Target, an anti-sigma factor antagonist from Rhodospirillales: MDFKTTNTGDATEVGMTGRLEFTDHDRLRDIVELLETPGMRRFIIEMSGLEFIDSAGLGMLLILQEEAETRNIKMIVRCPPGDVRRSIDLARLGEILTLEA

Starting nanobody, numbered sequentially along the chain: QVQLQESGGGSVQAGGSLKLSCAASGRTDSIKSMGWFRQAPGQDREFVATIFRSGGTNYADSVKGRFTISRDNAKNTGYLQMNSLKPEDTAVYYCAAAERPVLGNLDSYLYWGQGTQVTVSS

A model of the two together, with the target as the first chain:
Amino acid sequence: MDFKTTNTGDATEVGMTGRLEFTDHDRLRDIVELLETPGMRRFIIEMSGLEFIDSAGLGMLLILQEEAETRNIKMIVRCPPGDVRRSIDLARLGEILTLEA
Amino acid sequence: QVQLQESGGGSVQAGGSLKLSCAASGRTDSIKSMGWFRQAPGQDREFVATIFRSGGTNYADSVKGRFTISRDNAKNTGYLQMNSLKPEDTAVYYCAAAERPVLGNLDSYLYWGQGTQVTVSS
């Protein structure tokens, strides 16, 4: 997985491309540390460029959700219809995550 | 305990390209972010781009699509490829580094280079 960040006001957007898998733990760590950014109120995970997610990747989204909640940061997951969105839906993560199309 | 040295600055005509380099020395293992800032005469220092050790990137809106940041961890060197240069890109460019993943806030960067001049003529 490769990622790019974009800042707008009190929001940070993380755009993901490629595959989100177990081997992305260093990238997850960097993304989690971004939640320490002063003044951040919203954290957006943009998954439109992501082609694949496995069970480890789904767990990483849950880790990000928990870390954002601990810091009173609203996390939003943008995920259009497709294989990745189906994986999120099958795991029922919409009950935990704030999903947008 | 970290020193940064920029190189690759110079003069170019509008539409041209330059590649800046930032060589890091000292305790380079502690560097988790390498970034570029720029300052034009009479202006505040502004964020250009940053790259994390893991490869994640952040760009200022004014340079998106024209500039590409990269790093070679084995050489402890960061790079800024600047394409489609405009006179507005004329500034002193500073390399900066931080010990955690950080965004474009100046105060988050602990180490600074001396700067390299980039001049873009119309």

All structures, and all verdicts on whether a mutation helps, harms or preserves binding, are computed rather than measured.

## Variant 1: P101R

P101, in the binder's CDR3, rests against D30 and E33 on a target helix. What happens when it becomes arginine?

Prediction: The mutation is strongly deleterious, and no reliable binding arrangement emerges. A positive charge might seem suited to these acidic neighbours, but arginine is long and flexible, and the site may need proline's compact, rigid ring. The starting design remains the parent.

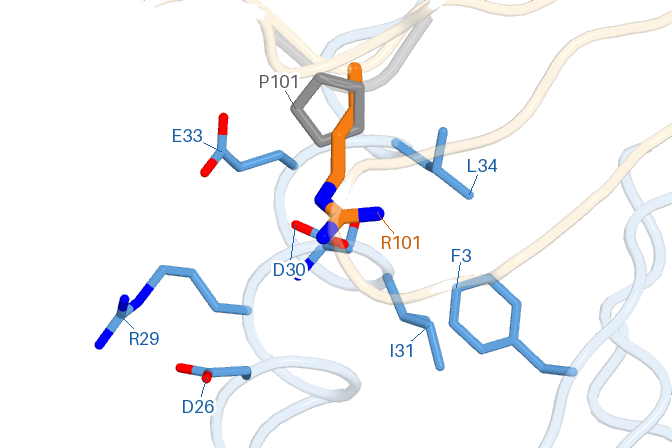
P101R overlaid on the parent's pose near target D30, E33 and L34, with the old side chain gray, the new one orange and target residues blue. Throughout, dashed lines are the polar contacts of just the one model drawn; the text counts only contacts that most of the models share.

## Variant 2: P101N

How does asparagine, a small polar residue, fare in place of the same proline beside target D30 and E33?

Prediction: This too is highly deleterious, leaving the complex without a dependable model. Excess length cannot explain both results, so proline's nonpolar ring or its restraint on the loop probably matters. P101 stays.

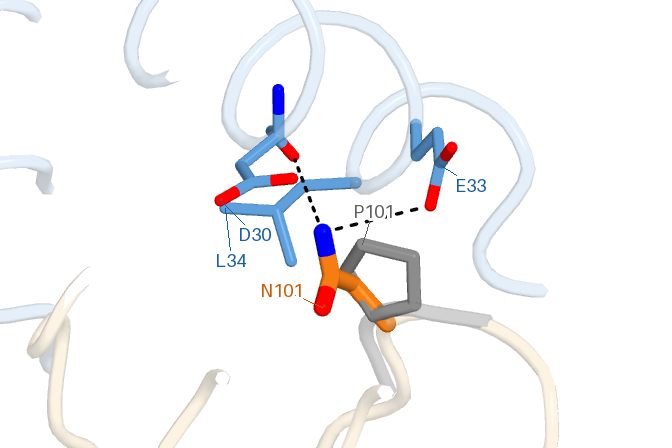
P101N with target D30, E33 and L34.

## Variant 3: N58H

The binder's N58, in CDR2, lies along a target strand, hydrogen bonding to N7 and to both the backbone and side chain of T5. What does histidine do here?

Prediction: N58H is beneficial. Histidine keeps the hydrogen bonding to T5 and gives up the bond to N7, while lying against T5, T6 and N7. Its flat, polar ring probably covers more of the strand without sacrificing the T5 anchor. This variant becomes the parent.

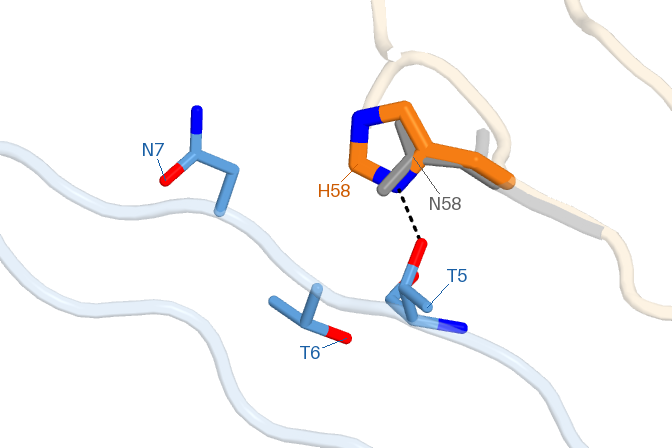
N58H with target T5, T6 and N7.

## Variant 4: S54M/P101N/L103I

In the binder, S54 of CDR2 touches target R27 and hydrogen bonds to D30 through its backbone and side chain. P101 meets target D30 and E33, and L103 meets L34. What follows from changing all three?

Prediction: The combination is severely deleterious and yields no trustworthy pose. P101N was damaging alone and could account for this, so little can be learned about S54M or L103I. The parent is unchanged.

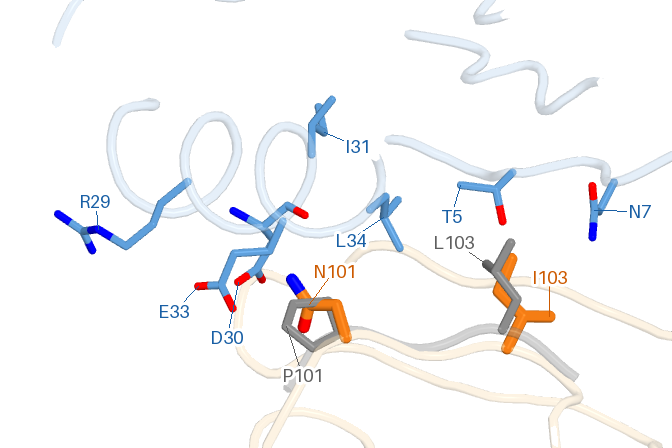
P101N and L103I overlaid on the parent's pose near target D30, E33 and L34.

## Variant 5: T57V/Y59D/S108M

The binder's T57 pairs backbone to backbone with target F3 and T5. Nearby Y59 only grazes target T5, and S108 in CDR3 has no lasting contact. How do these three mutations fare together?

Prediction: The set is beneficial and is carried forward. V57 preserves the backbone pairing and adds contact with target K4, D59 forms a salt bridge with that same lysine, and M108 brushes target P38. Valine suits an extended backbone, and aspartate complements lysine's charge. Engaging K4 is thus a plausible source of the gain, although no single mutation can be credited.

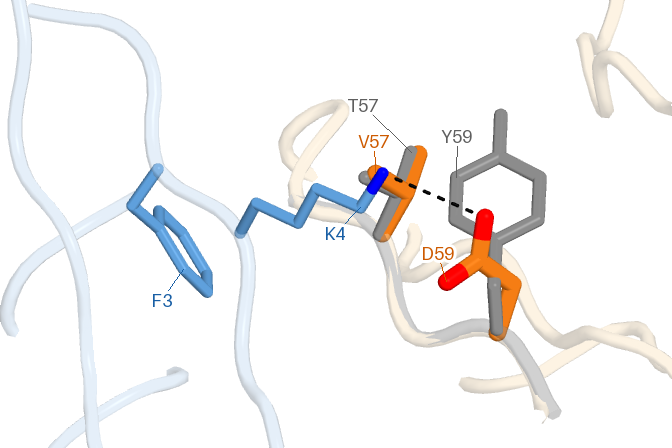
T57V and Y59D with target F3 and K4.

## Variant 6: S54G

The binder's S54 now sits against target D26 and R27 and still hydrogen bonds to D30. What is the effect of removing its side chain?

Prediction: S54G is deleterious. Glycine makes backbone hydrogen bonds with R27 and D30, but the side-chain bond to D30 and the packing against D26 and R27 disappear. The small hydroxyl group seems a useful partner for the target's carboxylate. Serine is retained.

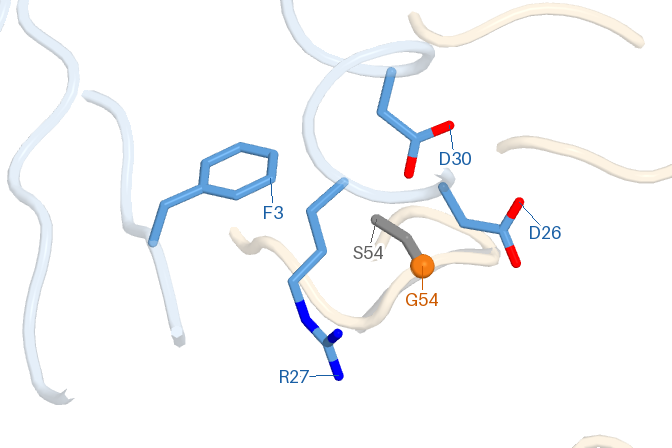
S54G with target D26, R27 and D30.

## Variant 7: G56Y

G56, in the binder's CDR2, makes only glancing contact with target F3. What if it gains an aromatic side chain?

Prediction: A large deleterious effect follows, and the binder cannot be placed with confidence. Tyrosine may crowd the target strand or disturb the loop just before binder V57 pairs with it. The parent keeps its glycine.

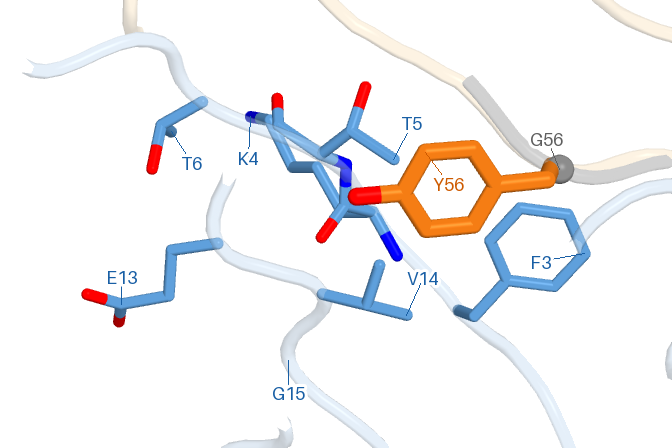
G56Y overlaid on the parent's pose near target F3, K4 and T5.

## Variant 8: G56M

Methionine is slimmer and more flexible than tyrosine. How does it do in place of binder G56, at the edge of target F3?

Prediction: It is also strongly deleterious, with no well-defined complex, and is discarded. Together the two results suggest either little room for a side chain or a backbone shape that favors glycine. Light contact does not mean a position is free to change.

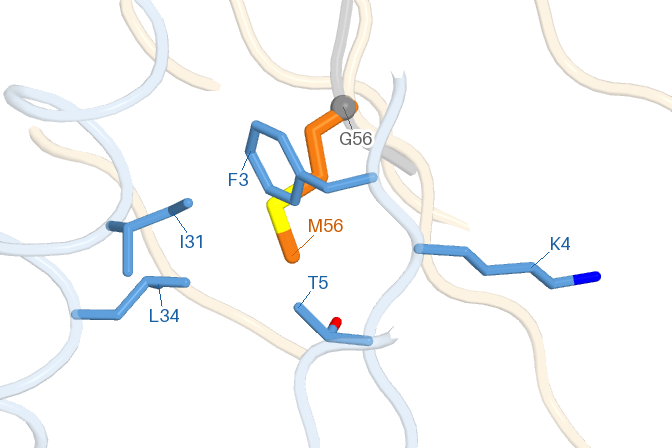
G56M overlaid on the parent's pose near target F3, K4 and T5.

## Variant 9: R100K

The binder's R100, in CDR3, hydrogen bonds to the backbone of target E33 and forms a salt bridge with E36. What happens with lysine, the other strongly basic residue?

Prediction: The swap is neutral. Lysine loses both interactions and merely skims E33, so arginine's specific bonds appear dispensable. A positive charge near this acidic patch may be enough. With nothing gained, the parent keeps R100.

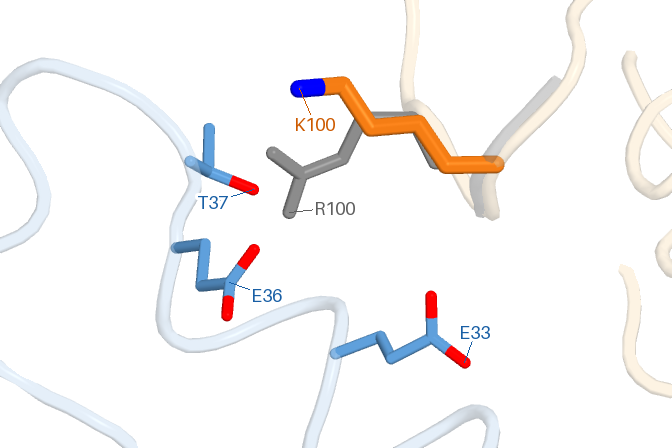
R100K with target E33, E36 and T37.

## Variant 10: R100K/P101L/L103V

Along the binder's CDR3, R100 engages target E33 and E36, P101 lies against D30, E33 and L34, and L103 touches L34. What comes of a similar charge at the first position and aliphatic replacements at the others?

Prediction: The outcome is highly deleterious, and the binding mode is unresolved. Since R100K was neutral alone, suspicion falls on P101L, L103V or both. Loss of proline fits the earlier results, but shortening L103 could contribute. None of these mutations is kept.

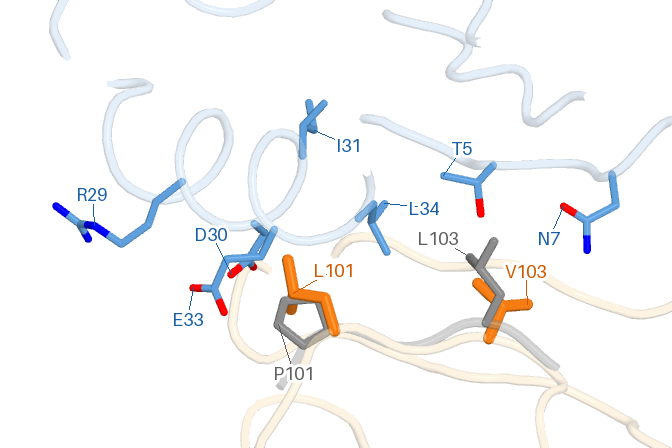
P101L and L103V overlaid on the parent's pose near target D30, E33 and L34.

## Variant 11: S54G/G56S/R100G

Binder S54 contacts target D26, R27 and D30, G56 lightly touches F3, and R100 bonds to E33 and E36. What results from removing two side chains and adding a small one at position 56?

Prediction: This variant is severely deleterious and has no credible pose. S54G alone did less harm, suggesting an added cost from G56S, R100G or their combination. Their shares cannot be separated, and the parent stands.

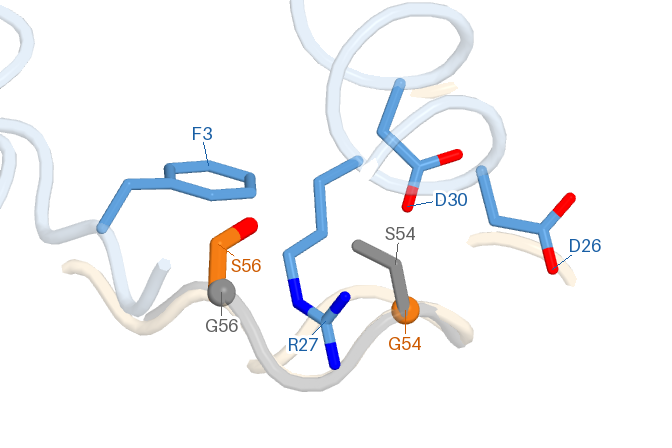
S54G and G56S overlaid on the parent's pose near target F3, D26, R27 and D30.

## Variant 12: K32N

K32, in the binder's CDR1, forms a salt bridge with target E33. How does a shorter, uncharged residue compare?

Prediction: Asparagine proves beneficial, and K32N joins the parent. The salt bridge gives way to a hydrogen bond with target D30, which binder S54 and P101 also contact. A short amide may fit here at less cost than a flexible lysine, whose exposed salt bridge may have been worth little.

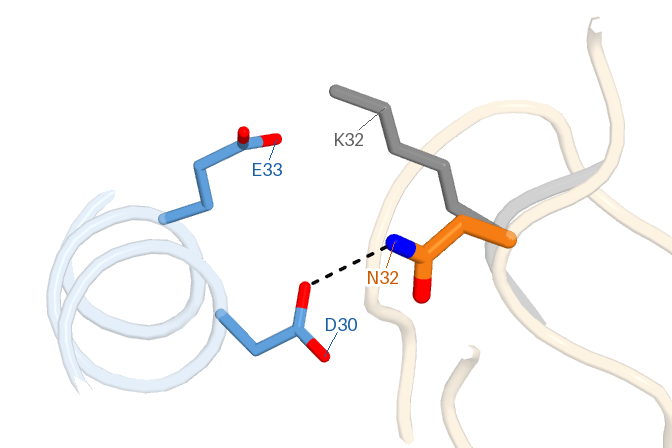
K32N with target D30 and E33.

## Variant 13: G55P

The binder's G55, in the CDR2 turn, has only faint contact with target F3. What does a rigid proline do there?

Prediction: G55P is strongly deleterious and is not adopted. Proline does make new contacts, leaning on target D2 and forming a backbone hydrogen bond with F3, but binder S54 loses touch with target D26. The contacts alone hardly explain so large a penalty. Proline may force the turn into a less suitable shape.

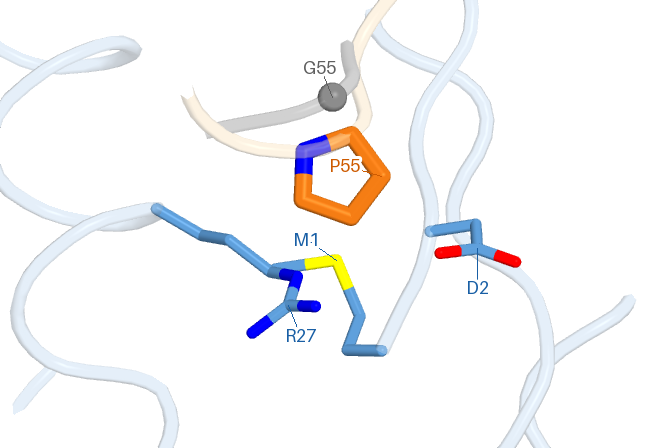
G55P with target M1, D2 and R27.

## Variant 14: P101F

Binder P101 is nestled against target D30, E33 and L34. How does phenylalanine's larger nonpolar ring perform there?

Prediction: The effect is highly deleterious, and modelling finds no convincing complex. Hydrophobic character does not appear sufficient, which again points to proline's shape and backbone constraint. The parent is retained.

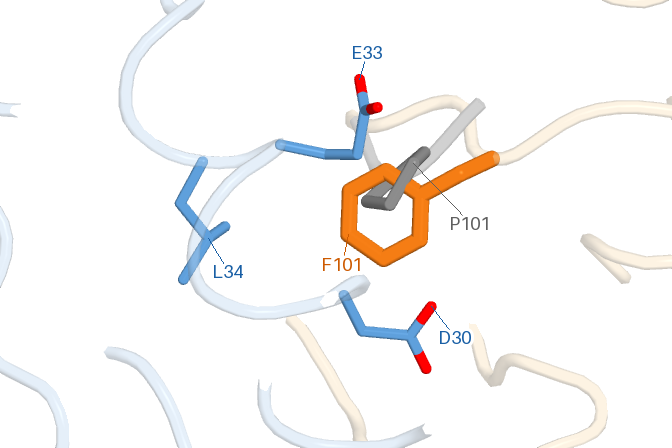
P101F with target D30, E33 and L34.

## Variant 15: R100D

In the current parent, R100 hydrogen bonds to the backbone of target E33. What happens when its charge is reversed?

Prediction: R100D is deleterious, so arginine stays. The hydrogen bond is gone, and aspartate places a negative charge close to E33. Lysine lost that bond too without penalty, making repulsion the likelier cause.

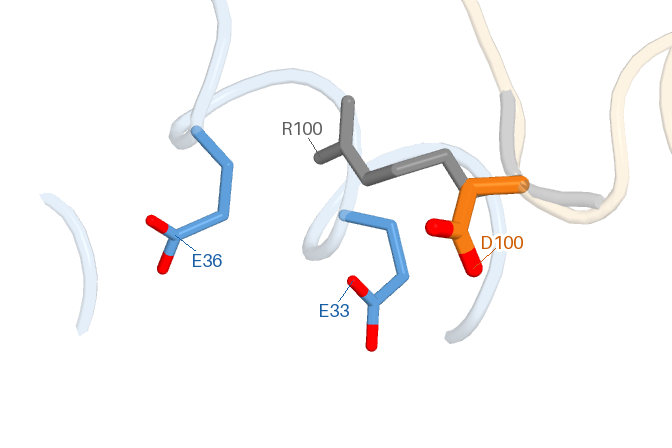
R100D with target E33 and E36.

## Variant 16: S54W

Binder S54 touches target D26 and R27 while hydrogen bonding to D30. What is the result of putting tryptophan in its place?

Prediction: Tryptophan is severely deleterious, giving no reliable pose, and is dropped. It removes the hydroxyl and probably crowds the helix. Alongside the milder loss with glycine, this suggests a site suited to a small hydrogen-bond donor.

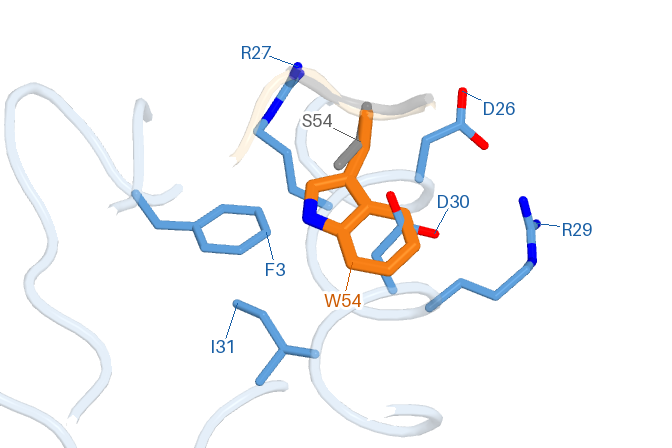
S54W overlaid on the parent's pose near target D26, R27 and D30.

## Variant 17: P101H

Histidine offers a ring that can also hydrogen bond. How does it fare in place of binder P101, against target D30, E33 and L34?

Prediction: P101H is strongly deleterious, and the binder's placement becomes uncertain. Charged, polar and aromatic replacements all share this result, supporting the inference that proline's own geometry is needed. The parent is unchanged.

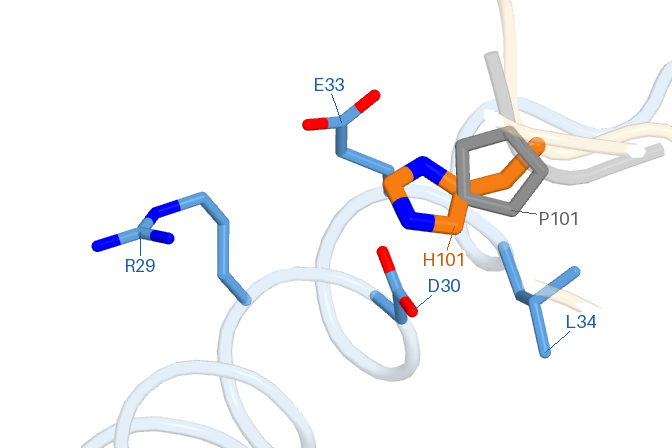
P101H overlaid on the parent's pose near target D30, E33 and L34.

## What the target wants

The best design carries K32N/T57V/N58H/Y59D/S108M. It is predicted to bind far better than the starting nanobody, through a confidently modelled interface.

Final sequence: QVQLQESGGGSVQAGGSLKLSCAASGRTDSINSMGWFRQAPGQDREFVATIFRSGGVHDADSVKGRFTISRDNAKNTGYLQMNSLKPEDTAVYYCAAAERPVLGNLDMYLYWGQGTQVTVSS

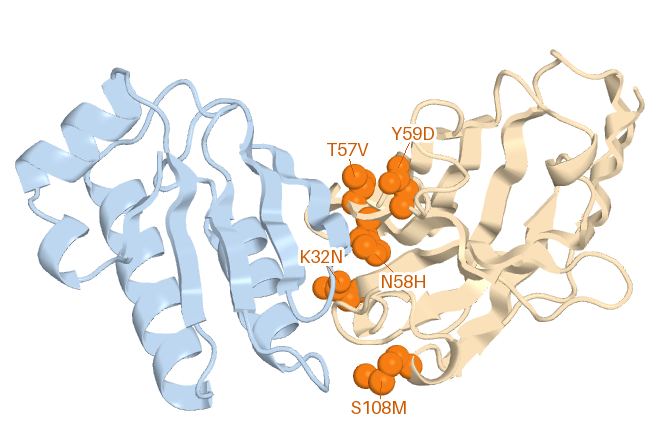
The whole final complex, with the target pale blue, the binder pale orange and side chains that differ from the start as orange spheres.

Along the target's strand, the predictions favor backbone pairing with F3 and T5, supplied by binder V57, and a polar ring at position 58 that bonds to T5 and covers T6. Target K4 is met by V57 and an acidic residue at 59, although these were only tested together with M108.

On the target's helix, the predictions favor small hydrogen-bond donors around D30, namely binder N32 and S54, with P101 fitted against D30, E33 and L34. Arginine or lysine serves at position 100, near target E33. Binder F52 covers target F3 and L34, and L103 also touches L34. Both look like useful hydrophobic contacts, but F52 was never varied and L103 never alone.

The predictions argue against replacing P101, removing or greatly enlarging the side chain of S54, or placing an acid at 100. They also favor leaving the binder's CDR2 glycines in place, avoiding proline at 55 and large side chains at 56.